The starting design was a 77-residue minibinder that laid helices 1 and 3 across the strands and adjoining loops of its target, a SiaC family regulatory phosphoprotein from Marinoscillum sp.

Target: MSKNQFIEFNYKEGLNLVIISGSAFHSDELESEIIKAVKSHFSKHSRLSITFNFELVDALSGRQLMNCIDQLNKIIIEPSQKLCINWMTPPNDPLMTLGKRLKNNARFPFHILER

Starting design: NKSKLDDDDEGYYEEIAKAFREIYKIISKALKKVKGDPEKREKIKKELKKEFKEYYKGTLTEEELDFLLKIAFKMFD

Co-folded model of the target and the binder:
Amino acid sequence: MSKNQFIEFNYKEGLNLVIISGSAFHSDELESEIIKAVKSHFSKHSRLSITFNFELVDALSGRQLMNCIDQLNKIIIEPSQKLCINWMTPPNDPLMTLGKRLKNNARFPFHILER
Amino acid sequence: NKSKLDDDDEGYYEEIAKAFREIYKIISKALKKVKGDPEKREKIKKELKKEFKEYYKGTLTEEELDFLLKIAFKMFD
């Protein structure tokens, strides 16, 4: 059973938007929830934007997010599939470092937004 | 990224994310000032919703704004 009670996964299909907020602690289902939503959405639509607004991400969850980017790279291969990610982070924070690592790995648009 | 960077809608969604960032920041500051006071928190939430609807009129659709507001307010409940 997932221990994602500190994460809010907000999806609005008609807006092509996912906003994921909160704190990721030992989030063993975060990757699978994102991948499931992306696959389902692109089965019917051509565009999706995911915005991450985390307060904290532990090391395990950070690795899960890196794995998630790797999976998204494999899933989003058609030119007609337009995925982008916006990563909100404070300046001078471990979230900034994590965001930069994720960005370097992503093969789709990935923007870091300071908050 | 090279094979997937040609996204004509990228700027639109980046602007949505920037709007959410500003909404989140303002709500965070306003609700921290009244932490522990449920009646004042609800009053401020109603006032902020009205102000955001006026400010983003013509920039965001009502559906977009309602979605962002719901998320931001929920995070500070």

Helix 1 presented Tyr13, Ala17, Phe20 and Tyr24 to the sheet, while helix 3 contributed Phe67 and Ile71. At the edges, binder Asp9 and Lys74 formed salt bridges with target Arg47 and Glu8, respectively. All structures and binding effects here are a prediction model's informed guesses, and none was measured.

## Mutant 1: p.Phe20Arg and p.Ile71Val

Binder Phe20 rested on target Ile19, Asn53 and Met88, and binder Ile71 on target Asn10 and Ile19. With this pair, predicted binding ended up far worse. No reliable pose emerged. Burying a charge against Ile19 and Met88 was a plausible cause, though neither mutation was tested alone.

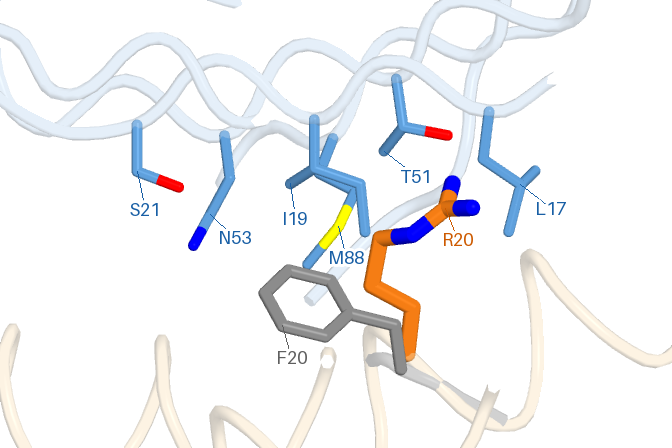
Here p.Phe20Arg is laid onto the earlier pose, with the old side chain gray, the new one orange, and target residues including Ile19, Asn53 and Met88 blue. Only one of the repeated predictions is pictured each time, with dashes for its possible hydrogen bonds; a bond that most other predictions lack is treated as absent in the text.

## Mutant 2: p.Glu14Asn and p.Phe67Tyr

Binder Glu14 touched target His111, while binder Phe67 nestled among target Asn10, Tyr11, Lys12, Leu15, Leu17 and Ile19. Next to the running best, this mutant was predicted to bind worse. The asparagine only grazed the target. The tyrosine hydrogen-bonded to the backbone of Asn10 and Tyr11 but left Leu17 and Ile19, probably a poor trade for hydrophobic packing.

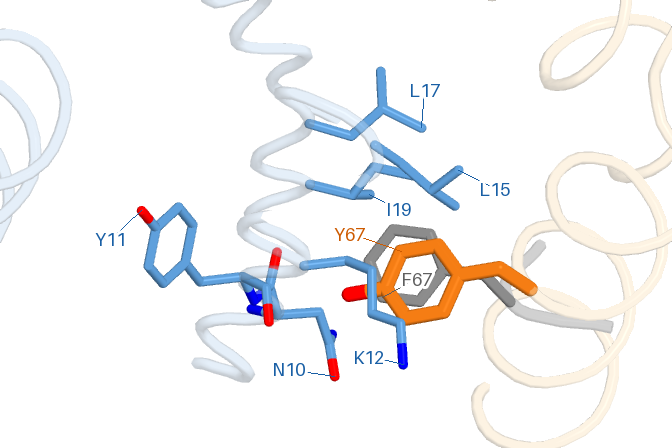
The p.Phe67Tyr site is shown with target Asn10, Tyr11, Leu17 and Ile19.

## Mutant 3: p.Lys2Leu and p.Ile16Gly

Binder Lys2 had no steady partner, and Ile16 leaned on target Leu17. With these mutations, the binder was expected to bind less tightly. The glycine scarcely reached Leu17, and the pose shifted. Glycine offers no side chain and favors helices poorly, so it may have loosened helix 1.

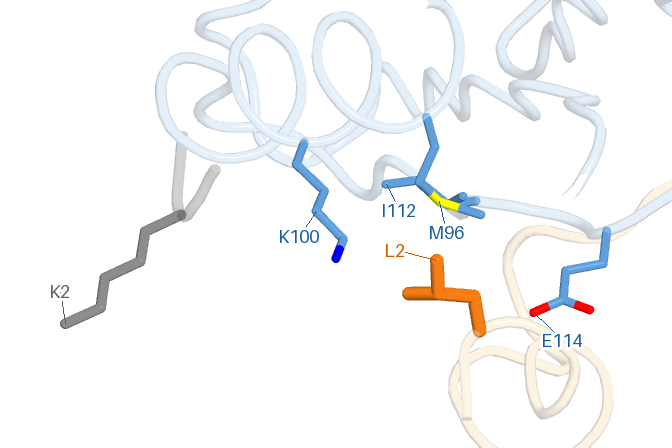
For p.Lys2Leu, the old binder is laid onto the new pose, with target Met96, Lys100, Ile112 and Glu114.

## Mutant 4: p.Asp6Glu and p.Ile71Met

Binder Asp6 brushed target Lys82, and binder Ile71 sat on target Asn10 and Ile19. The computed effect on binding was severely detrimental. There was no dependable pose to inspect, but a long, flexible methionine may have fitted badly where a compact, branched residue had been.

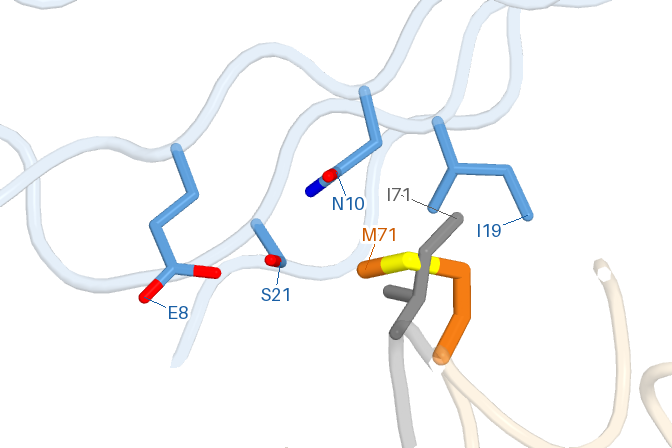
The p.Ile71Met site faces target Glu8, Asn10, Ile19 and Ser21.

## Mutant 5: p.Asp7Asn and p.Ala17Arg

Binder Asp7 made no lasting contact, whereas Ala17 lay against target Asn86. The binder ended up much weaker in the prediction. The arginine hydrogen-bonded to target Asn86 and His111, but the pose moved and binder Glu10 and Lys18 lost contacts. Its bulk probably kept the helix from seating closely.

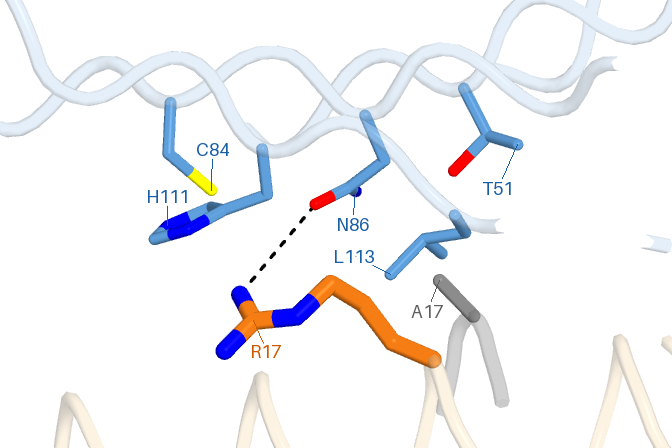
The p.Ala17Arg site is shown with target Asn86, His111 and Leu113.

## Mutant 6: p.Lys4Leu and p.Asp7Glu

Neither Lys4 nor Asp7 of the binder touched the target consistently. Compared with the running best, this mutant was predicted to bind about equally well, and it was not kept. The new side chains also stayed off the interface, which likely explains the indifference.

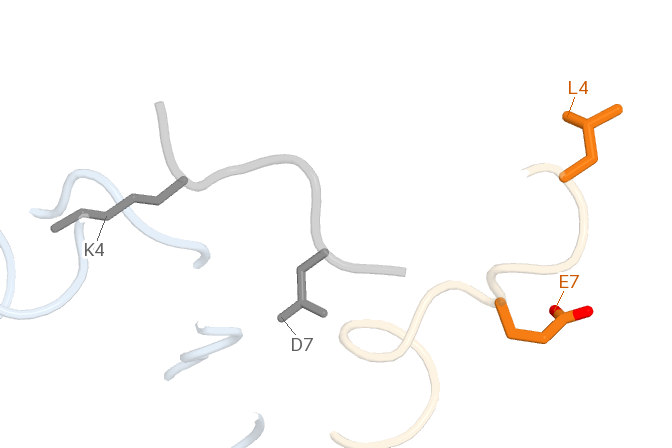
For p.Lys4Leu and p.Asp7Glu, the old binder is laid onto the new pose, with no target residue close enough to draw.

## Mutant 7: p.Leu5Met and p.Phe67Leu

Binder Leu5 had no stable contact, while Phe67 filled the patch around target Tyr11, Leu15 and Leu17. With both replaced, the binder was expected to hold far less tightly. No convincing pose was found. Leucine is hydrophobic too, but perhaps could not replace the ring's broad face.

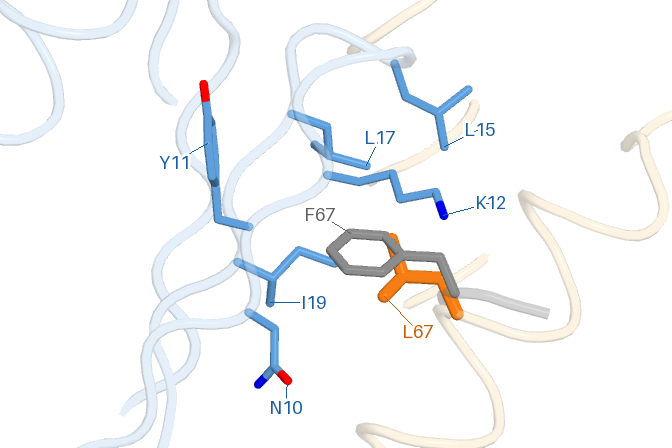
The p.Phe67Leu site is shown with target Tyr11, Lys12, Leu15 and Leu17.

## Mutant 8: p.Asn1Val and p.Lys18Phe

Binder Asn1 grazed target Arg107, and binder Lys18 lay on target Leu113. The modelled effect on binding was detrimental. The valine made no steady contact, the phenylalanine still met Leu113, and the pose shifted. These contacts do not explain the loss.

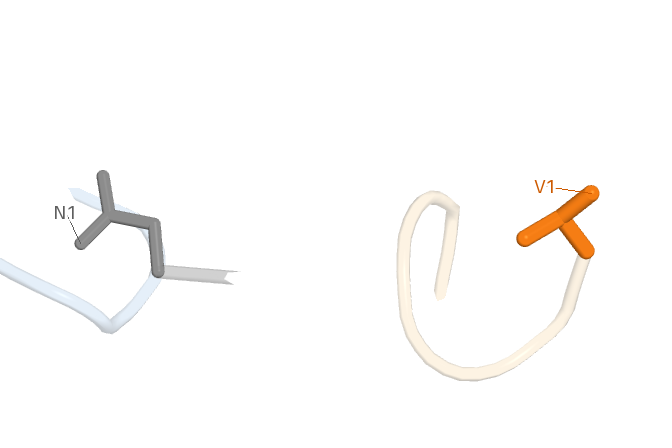
For p.Asn1Val, the old binder is laid onto the new pose, with no target residue in drawing range.

## Mutant 9: p.Leu5Tyr and p.Arg21Glu

Binder Leu5 was unengaged, but Arg21 lay along target Met88 and Arg115 and hydrogen-bonded to the target backbone at Glu114. Predicted binding came out far worse. The tyrosine found no partner, and the glutamate barely reached the surface. A short, acidic side chain cannot donate that hydrogen bond and may have been repelled by Glu114.

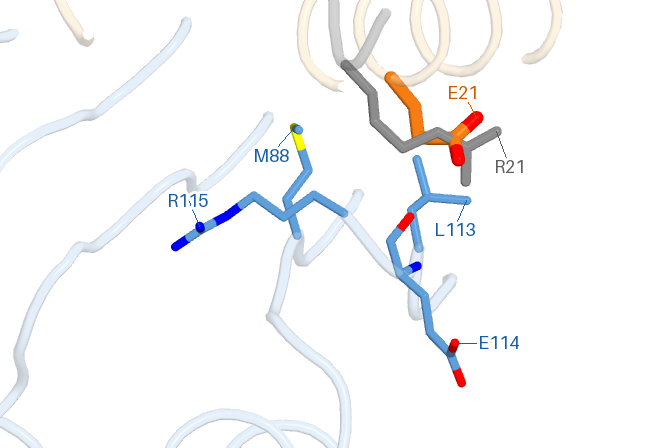
The p.Arg21Glu site faces target Met88, Leu113, Glu114 and Arg115.

## Mutant 10: p.Tyr13Phe and p.Ile71Val

Binder Tyr13 hydrogen-bonded to target Asn16 and touched target Leu17, Arg47 and Ser49. Binder Ile71 covered target Asn10 and Ile19. Against the running best, this mutant was predicted to bind better, and both mutations were carried forward.

The phenylalanine gave up the hydrogen bond but added target Leu48 and Cys84, while the valine kept the isoleucine's partners. Binder Asp9 also gained a salt bridge to target Lys82. Shedding the hydroxyl may have let the ring settle more snugly, although the credit cannot be divided. Valine's acceptability here also pointed to p.Phe20Arg as the trouble in mutant 1.

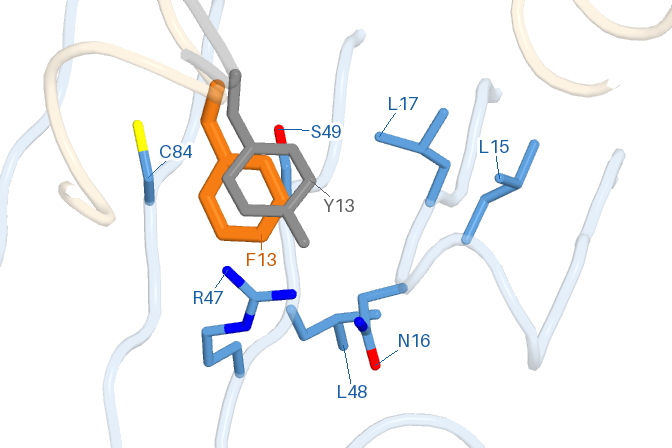
The p.Tyr13Phe site is shown with target Asn16, Arg47, Leu48 and Cys84.

## Mutant 11: p.Arg21Gln and p.Glu63Asp

Binder Arg21 engaged target Met88, Glu114 and Arg115, and binder Glu63 touched target Lys12 and Leu15. With both shortened, the binder was expected to bind less tightly. The glutamine kept the backbone hydrogen bond but moved its packing to target Leu113, and the aspartate only skimmed Leu15. Lost reach at either site could have been responsible.

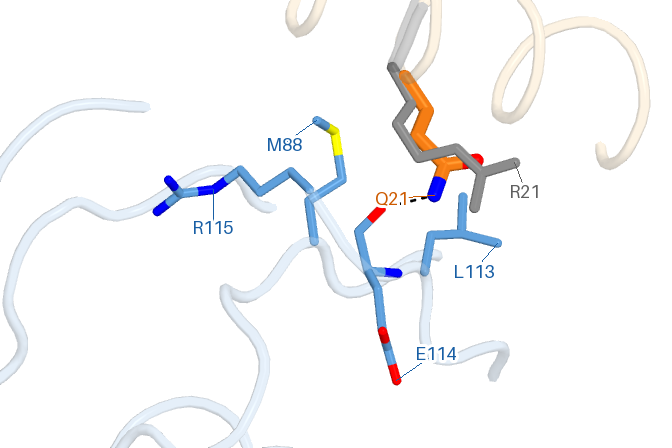
The p.Arg21Gln site faces target Met88, Leu113, Glu114 and Arg115.

## Mutant 12: p.Tyr12Phe and p.Phe67Leu

Binder Tyr12 brushed target Leu15 and Arg47, while binder Phe67 spanned its patch from target Lys12 to Ile19. The predicted effect on binding was strongly detrimental. The pose shifted, and although the new phenylalanine gained packing, the leucine lost target Lys12 and Leu15. Together with mutant 7, this suggested that position 67 needed its ring.

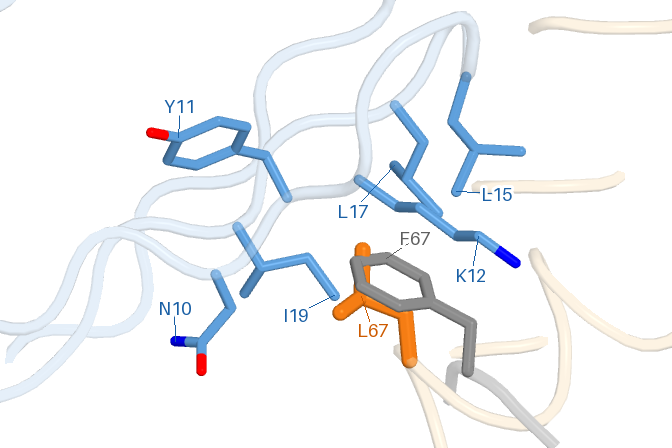
The p.Phe67Leu site is shown with target Asn10, Lys12, Leu15 and Ile19.

## Mutant 13: p.Asp9Asn and p.Arg21Tyr

Binder Asp9 paired with target Arg47 and Lys82, and binder Arg21 still held the backbone of target Glu114. The binder ended up far worse in modelled binding. The asparagine hydrogen-bonded to Arg47 but lost the salt bridges, while the tyrosine lay on target Met88 and Arg115 without the backbone bond. Either polar loss could have mattered.

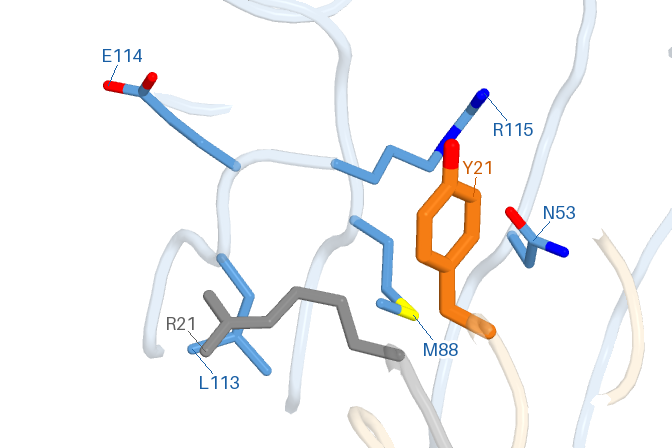
The p.Arg21Tyr site is shown with target Met88, Glu114 and Arg115.

## Mutant 14: p.Lys70Asp and p.Ala72Phe

Binder Lys70 and Ala72, both in helix 3, had no steady target contact. Next to the running best, this mutant was predicted to bind better, and both mutations were kept.

The aspartate stayed clear, and the phenylalanine only grazed target Ile19 and Met88, so direct contacts explain little. In helix 1, Tyr12, Phe13 and Ala17 gained target Arg47, Lys82 and His111, respectively, while binder Glu10 let go. The pair may have acted indirectly by adjusting how the helices sat.

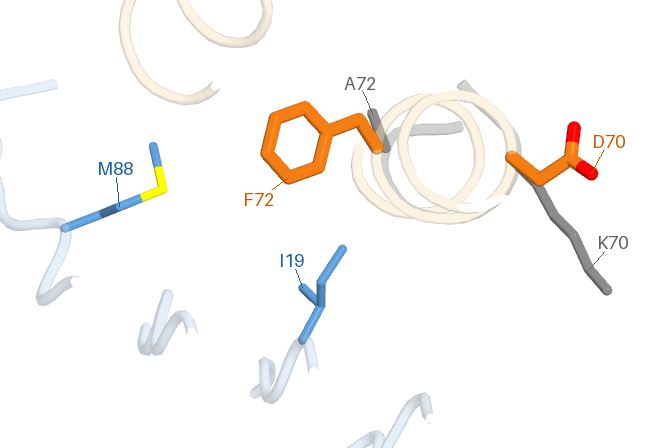
The mutations p.Ala72Phe and p.Lys70Asp are shown with target Ile19 and Met88.

## Mutant 15: p.Tyr12Phe and p.Arg21Gln

Binder Tyr12 now rested on target Arg47, and binder Arg21 on target Leu113. With these mutations, a looser hold was expected. Both contacts survived and the glutamine bonded to the backbone of target Glu114, but binder Phe13 lost target Arg47. That disturbance may have contributed, though the cause was unclear.

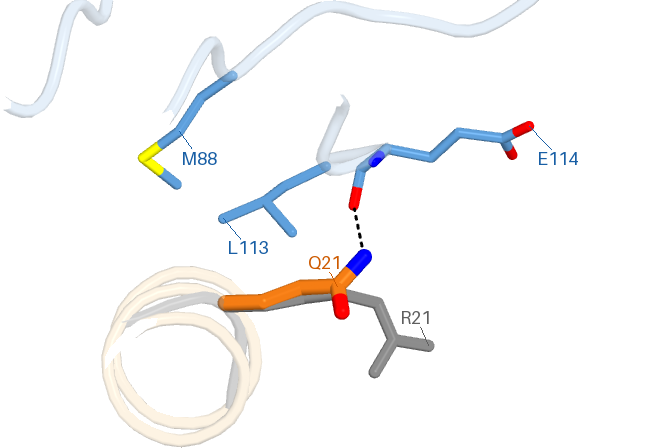
The p.Arg21Gln site is shown with target Met88, Leu113 and Glu114.

## Mutant 16: p.Leu5Phe and p.Phe13Trp

Binder Leu5 now touched target Pro109, and binder Phe13 bridged the target strands Arg47 to Ser49 and Lys82 to Cys84. The computed effect on binding was unfavorable. Position 5 lost its contact, and the tryptophan traded Arg47 for Pro109. The larger ring may have outgrown the site, although the loop change could also have been costly.

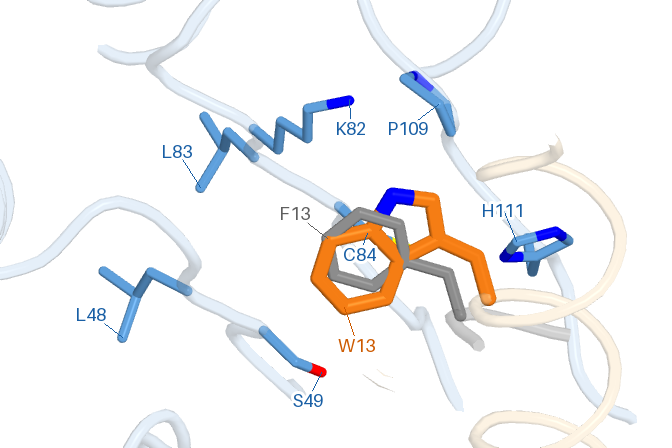
The p.Phe13Trp site is shown with target Leu48, Lys82, Cys84 and Pro109.

## Mutant 17: p.Arg21Gln and p.Lys25Arg

Binder Arg21 lay on target Leu113, and binder Lys25 on target Arg115. Predicted binding ended up about as before, and the running best stood. Both new residues hydrogen-bonded to the backbone of target Glu114, perhaps offsetting the packing lost at Arg115.

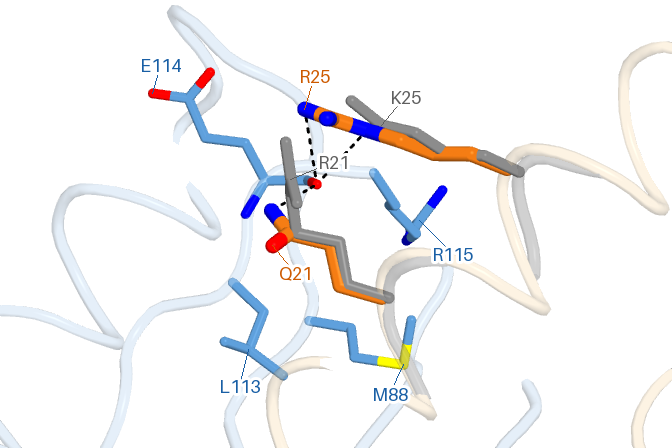
The mutations p.Arg21Gln and p.Lys25Arg are shown with target Leu113, Glu114 and Arg115.

## Mutant 18: p.Ile16Arg and p.Arg21Gln

Binder Ile16 by now only skimmed target Leu17, Ser49 and Asn86, while binder Arg21 touched target Leu113. Beside the running best, this mutant was predicted to bind about equally well, and it was not adopted. The new arginine hydrogen-bonded to target Ser49 and the Asn16 backbone, and the glutamine to the target's Glu114 backbone. Binder Phe20, however, slid off target Ile19 and Thr51 toward Ser49 and Asn86, so gains and losses may have cancelled.

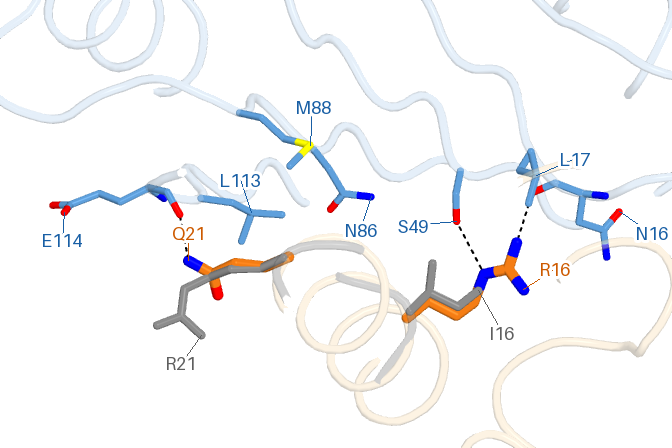
The mutations p.Ile16Arg and p.Arg21Gln are shown with target Asn16, Ser49, Leu113 and Glu114.

## What the predictions favored

The overall best was mutant 14, carrying p.Tyr13Phe, p.Lys70Asp, p.Ile71Val and p.Ala72Phe. It was predicted to bind far better than the start, with a confidently modelled interface.

Final design: NKSKLDDDDEGYFEEIAKAFREIYKIISKALKKVKGDPEKREKIKKELKKEFKEYYKGTLTEEELDFLLDVFFKMFD

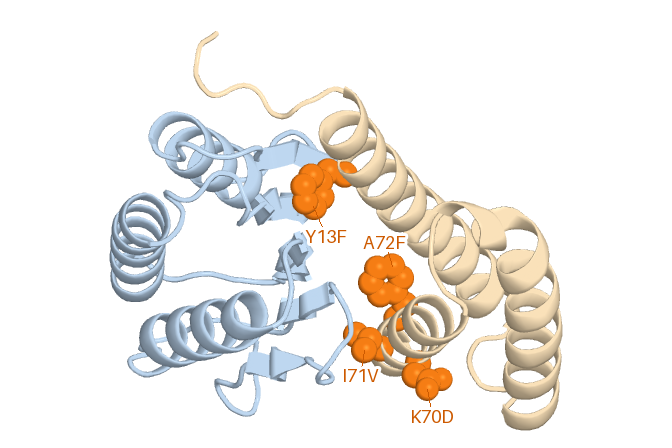
The final complex shows the target in pale blue and the binder in pale orange, with side chains changed from the start as orange spheres.

The predictions favored phenylalanine anchors at binder positions 13, 20 and 67, lying respectively by target Leu48 and Cys84, over target Leu17, Ile19 and Thr51, and against the target's Tyr11 to Leu15 loop. Around them, the preferred binder had a small residue at 17, a compact branched one at 71, an acid at 9 for target Arg47 and Lys82, and a lysine at 74 for target Glu8. Binder Asp70 and Phe72 helped as a pair. Position 21 did best with arginine, with glutamine sometimes tolerated.

Since mutations came in pairs, the warnings are inferences. The predictions argued against a charge at binder position 20, bulk at 17, glycine at 16, tryptophan at 13, methionine at 71, glutamate or tyrosine at 21, and leucine or tyrosine at 67. New hydrogen bonds brought no predicted gain when they came at the cost of existing packing.